The target is a bacterial ABM domain-containing protein. Its binding site spans a set of strands and the neighbouring helices and loops.

Target sequence: MYGLIGKMIAAPGKRDDLIAILLEGIAGMPGCLSYIVAADPADADAIWITEVWDNAASHQASLSLPSVRAAIDRARPIIAGFGDSTVTTPVGGHGL

Starting nanobody: QVQLVESGGGLVQPGGSLRLSCAASGFTFESYYVNWVRQPPGKGLEWVSGIKAELDIETYADSVEGRFTIIRDNDKKMVYLQMTSLKTEDTAVYYCARYLNSGNRYVYVHEGQGTQVTVSS

All structures and binding outcomes here come from computation, with nothing measured in a laboratory. Numbering runs sequentially along each chain, without an antibody scheme, and residues belong to the nanobody unless marked as the target's. Each variant is built on and compared with the baseline, the best design so far.

Q: Suppose someone swaps in K52→F in CDR2 and R98→Y at the base of CDR3. Is that an upgrade for predicted binding?

A: No, a downgrade. In the baseline, K52 rests against target F82 and R98 forms a salt bridge with target D84. The variant cannot be placed reliably on the target. Losing the charge pair or crowding target F82 could be responsible, but neither substitution is tested alone.

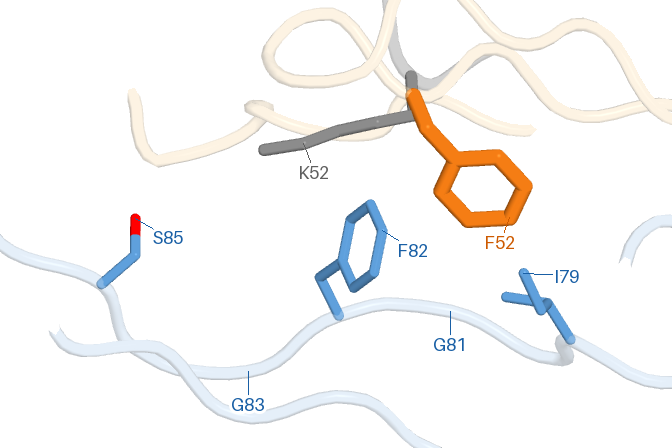
K52→F near target G81 and F82, with the old side chain gray, the new one orange and target residues blue. Here and below, any dashes link polar atoms that lie close in one sampled model; the text follows the consensus of the predictions, so the two can differ.

Q: Good or bad for predicted binding: S31→H and Y32→L in CDR1, I57→F in CDR2 and Y106→R in CDR3?

A: Good, and all four enter the baseline. Where S31 has no stable contact, H31 hydrogen-bonds to target Y2 and packs against target L4. F57 meets target R76, I79 and F82, whereas isoleucine meets target I72 and F82. R106 trades tyrosine's contacts with target K7 and I9 for salt bridges to the target's acidic loop residues D43 and D45. Position 32 stays out of contact. Larger rings and complementary charge plausibly help, though their shares cannot be separated.

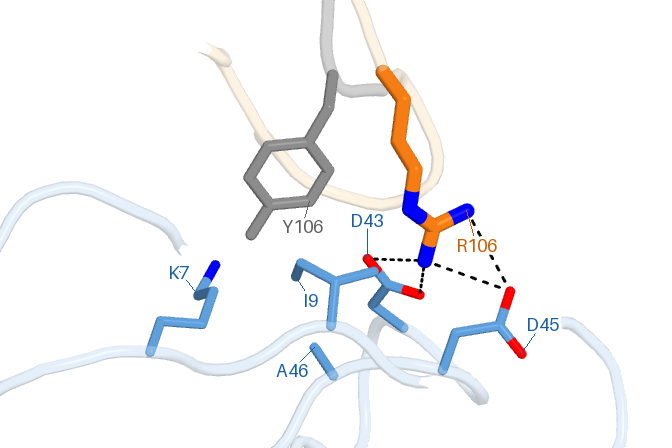
Y106→R beside target K7, I9, D43 and D45.

Q: Judge the CDR3 variant with N101→D, S102→R, N104→P and V109→I: does predicted binding drop?

A: No, it holds steady, and the baseline stays. N101 hydrogen-bonds to target K7 and D43 and packs against target K7 and I9. D101 forms a salt bridge with that lysine but brings negative charge close to target D43, so the effects may offset. The other three positions make no lasting contact before or after.

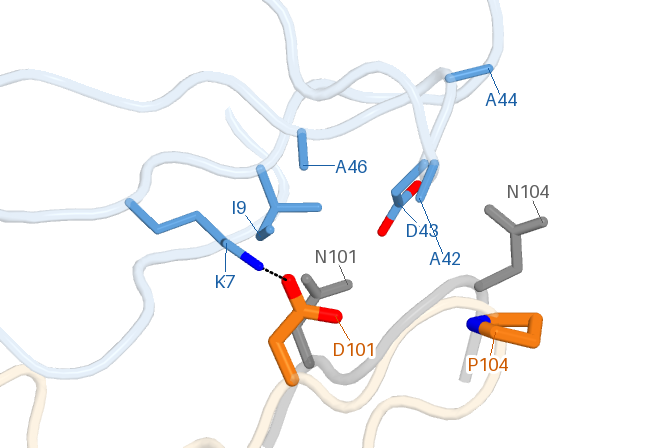
N101→D and N104→P with target K7, I9 and D43.

Q: Suppose CDR3 takes G103→R. Is that an upgrade for modelled binding?

A: No, more of a wash, and it is not kept. Glycine grazes target A42 and D43, while arginine only brushes target A42. Although H31 gains contact with target S85, the added charge finds no salt-bridge partner.

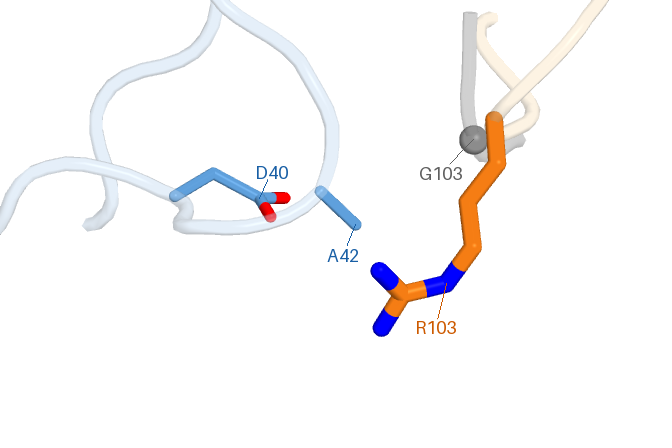
G103→R near target D40 and A42.

Q: Good or bad for predicted binding: Y33→N, K52→W, Y99→S and N101→H, across all three CDRs?

A: Very bad, so the baseline stands. The substitutions replace Y33 against target G81 and F82, K52 against target F82, the lightly touching Y99, and N101 with its hydrogen bonds. No dependable bound arrangement emerges, perhaps because so many strand contacts change together.

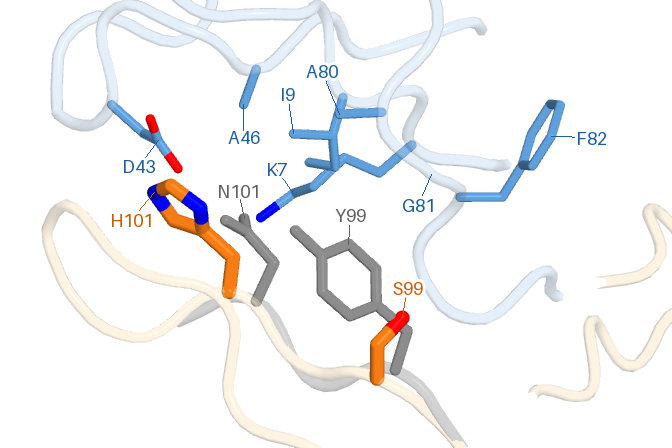
N101→H and Y99→S, laid onto the earlier design's pose, near target K7, I9 and F82.

Q: Judge the E54→I variant in CDR2: does computed binding drop?

A: No, it climbs, and I54 joins the baseline. Both side chains lie against target L63, a hydrophobic helix residue that probably suits isoleucine better than a carboxylate. Elsewhere, H31 reaches target V87, E58 gains a backbone hydrogen bond with target R76, and N101 bonds to the backbone of target F82. L55 loses target I72, and R106 its bridge to target D45.

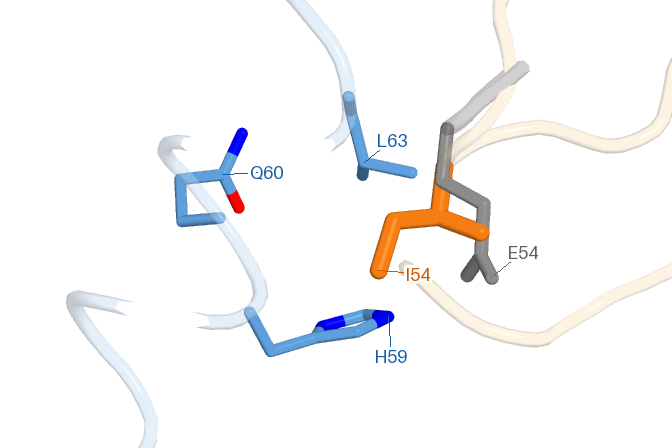
E54→I beside target H59, Q60 and L63.

Q: Suppose N104→P goes into CDR3 alone. Is that a predicted upgrade?

A: No, a downgrade, and it is set aside. Asparagine only skims target D43, and proline has no stable contact. Nearby, N101 loses backbone hydrogen bonds involving target K7 and F82, although it and Y99 gain some packing. Proline's rigid backbone may reshape the loop.

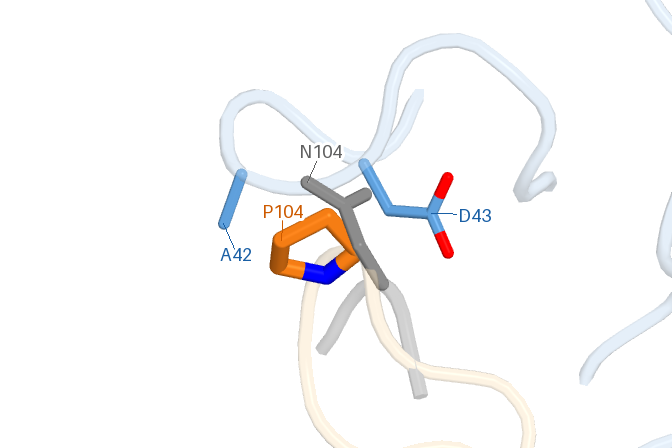
N104→P near target A42 and D43.

Q: Good or bad for modelled binding: T28→D in CDR1 with N101→D in CDR3?

A: Bad, so the baseline is unchanged. D28 grazes target V87, where threonine has no regular partner. Position 101 exchanges hydrogen bonds with target K7 and F82, plus packing against target I9, for a salt bridge to that lysine. Y99 also loses target G81. The bridge seems insufficient compensation.

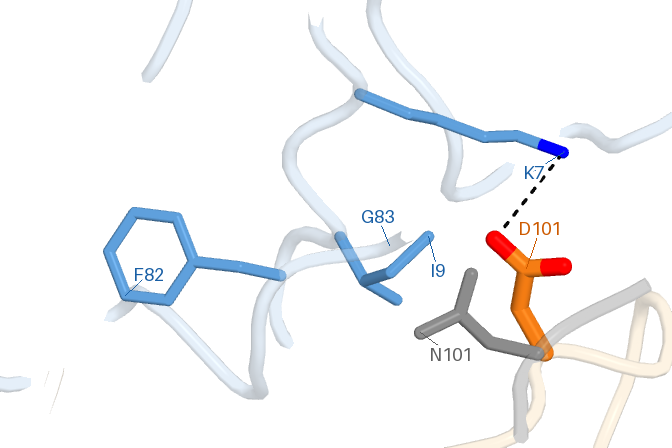
N101→D with target K7, I9 and F82.

Q: Judge the H31→D variant in CDR1: does predicted binding drop?

A: Yes, it drops, and H31 stays. Histidine hydrogen-bonds to target Y2 and covers target L4, S85 and V87, while aspartate keeps only the serine contact. A small charged group probably fits this partly hydrophobic strand surface poorly. I54 also moves from target L63 to target L4, and L55 loses a backbone hydrogen bond with target R69.

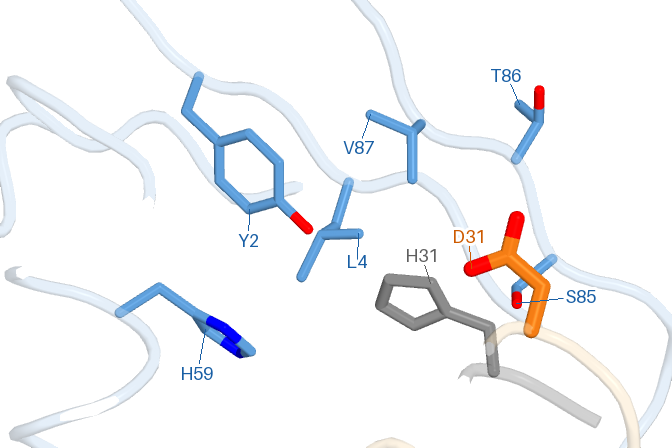
H31→D beside target Y2, L4, S85 and V87.

Q: Suppose someone pairs T28→D in CDR1 with A53→I in CDR2. Is that an upgrade for computed binding?

A: Yes, an upgrade, and both are carried forward. D28 adds only a glancing touch on target V87, and position 53 has no persistent contact either way. The contacts do not explain the gain.

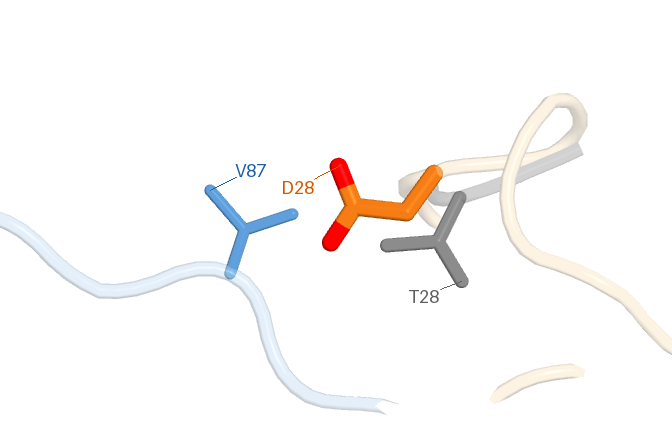
T28→D near target V87.

Q: Good or bad for predicted binding: F57→L and E58→T in CDR2, with G103→S and N104→P in CDR3?

A: Bad, and none is kept. F57 spans target I72, R76, I79 and F82, whereas leucine reaches only the arginine. T58 loses the backbone hydrogen bond with that same residue. S103 gains a hydrogen bond to target D43, and position 104 stays out of contact. Lost aromatic packing is a plausible cause, though the proline may contribute.

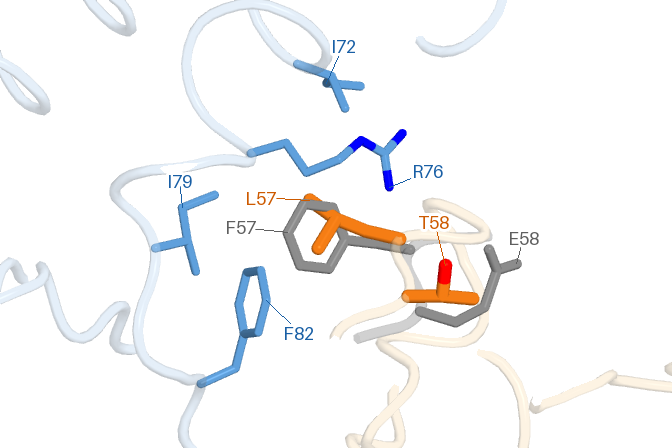
F57→L and E58→T with target I72, R76, I79 and F82.

Q: Judge the variant with Y33→E in CDR1 and N101→S in CDR3: does modelled binding drop?

A: Yes, sharply, and the baseline remains. The nanobody shifts on the target. Tyrosine's packing against target G81 and F82 gives way to a glutamate that hydrogen-bonds to target S85 but sits against the like-charged target D84. S101 keeps a hydrogen bond to target K7 and loses target I9. Repulsion and lost packing may both matter.

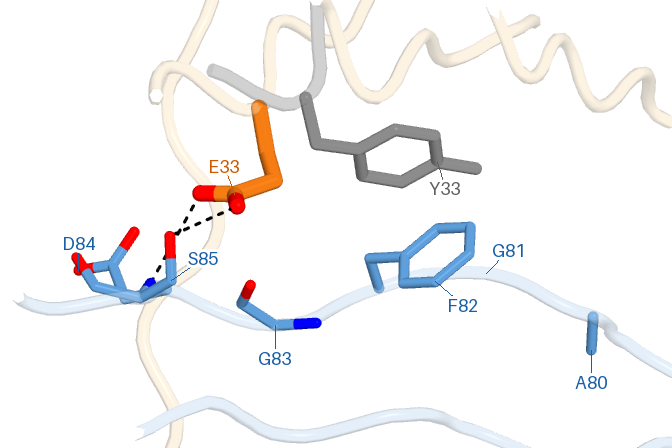
Y33→E beside target G81, F82, D84 and S85.

Q: Suppose N101→D is the only substitution. Is that an upgrade for predicted binding?

A: No, a downgrade, so N101 stays. Asparagine hydrogen-bonds to target K7 and rests against target I9. Aspartate bridges to the lysine but leaves the isoleucine and lies near target D43. A neutral amide appears better suited to a spot bordered by both charges.

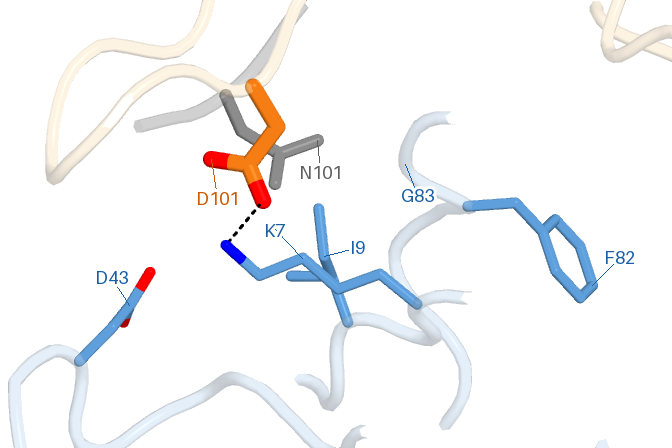
N101→D among target K7, I9 and D43.

Q: Good or bad for computed binding: G103→S alone in CDR3?

A: Neither good nor bad, and the baseline keeps glycine. Both residues merely brush target D43, suggesting that this position contributes little.

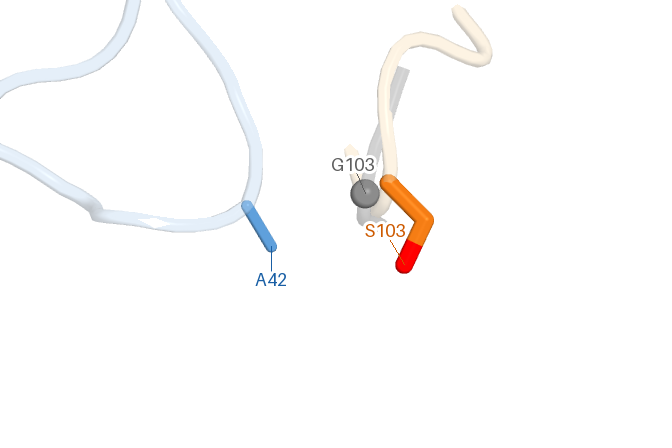
G103→S near target A42.

Q: Judge the CDR3 variant pairing N101→D with N104→P: does predicted binding drop?

A: Yes, it drops, and the pair is discarded. Position 101 loses its hold on target K7 and I9, while position 104 remains without a stable partner. New packing between Y99 and target F82 apparently cannot compensate.

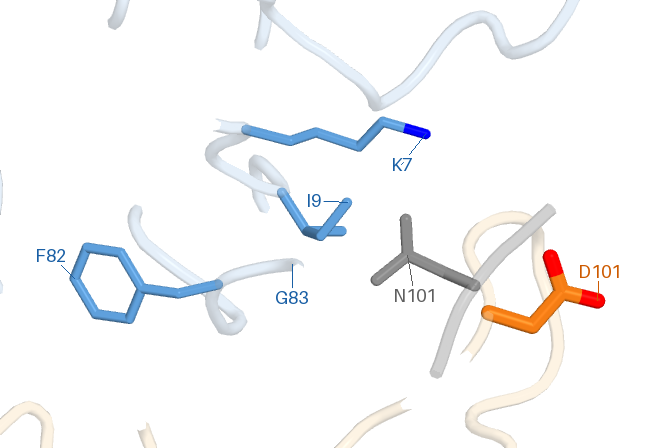
N101→D near target K7, I9 and F82.

Q: Suppose CDR3 takes N101→D with G103→S. Is that an upgrade for modelled binding?

A: No, a downgrade, leaving the baseline in place. D101 again bridges to target K7, loses target I9 and approaches the acidic target D43. S103 gives up glycine's faint contact, while Y99 gains target F82. The single substitutions point to D101 as the likelier cause.

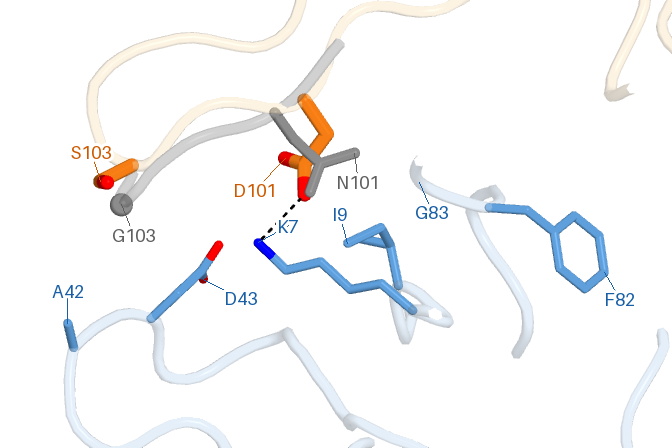
N101→D and G103→S with target K7, I9, A42 and D43.

Q: Good or bad for predicted binding: Y33→N, I54→L, E58→R and R106→Y, across all three CDRs?

A: Very bad, and none is adopted. In the baseline, Y33 lies against target G81 and F82, I54 lightly touches the helix around target L63, E58 makes a backbone hydrogen bond with target R76, and R106 bridges target D43 and D45. The variant has no trustworthy placement, so blaming the lost ring or salt bridges is only an inference.

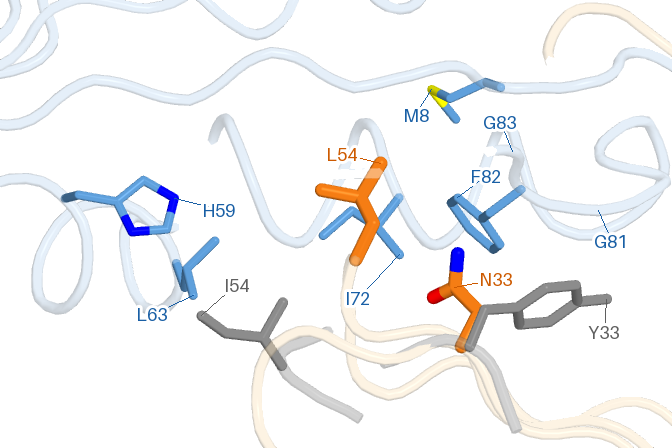
I54→L and Y33→N, laid onto the earlier design's pose, near target L63, G81 and F82.

The best design overall carries T28→D, S31→H, Y32→L, A53→I, E54→I, I57→F and Y106→R. Its predicted binding is far better than the starting nanobody's, with moderate confidence in the modelled interface.

Final sequence: QVQLVESGGGLVQPGGSLRLSCAASGFDFEHLYVNWVRQPPGKGLEWVSGIKIILDFETYADSVEGRFTIIRDNDKKMVYLQMTSLKTEDTAVYYCARYLNSGNRRVYVHEGQGTQVTVSS

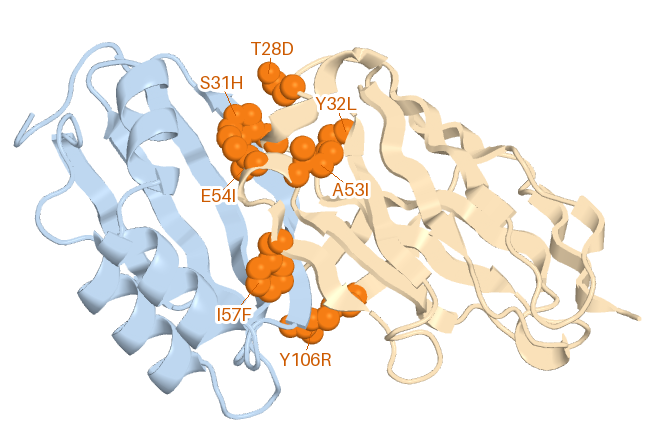
The final complex, with the target pale blue, the nanobody pale orange and side chains that differ from the start as orange spheres.

The predictions favor a binder that surrounds target F82 with Y33, K52, L55 and F57, with the last ring extending to target I72, R76 and I79 beside the backbone hydrogen bond from E58. They also favor arginine at 106, facing target D43 and D45. These preferences rest on contacts and combined substitutions. Single substitutions give firmer support to histidine at 31 by target Y2 and V87, a hydrophobic side chain at 54 near target L63, and neutral asparagine at 101 against target K7 and I9. Position 103 tolerates serine or arginine without benefit.

The predictions disfavor aspartate at 31 and, except in one combination that comes out even, aspartate at 101 and proline at 104. Every variant replacing Y33 fares far worse, though always with other substitutions present. Added charge looks most promising where it meets an opposite charge without approaching a like one or giving up useful packing.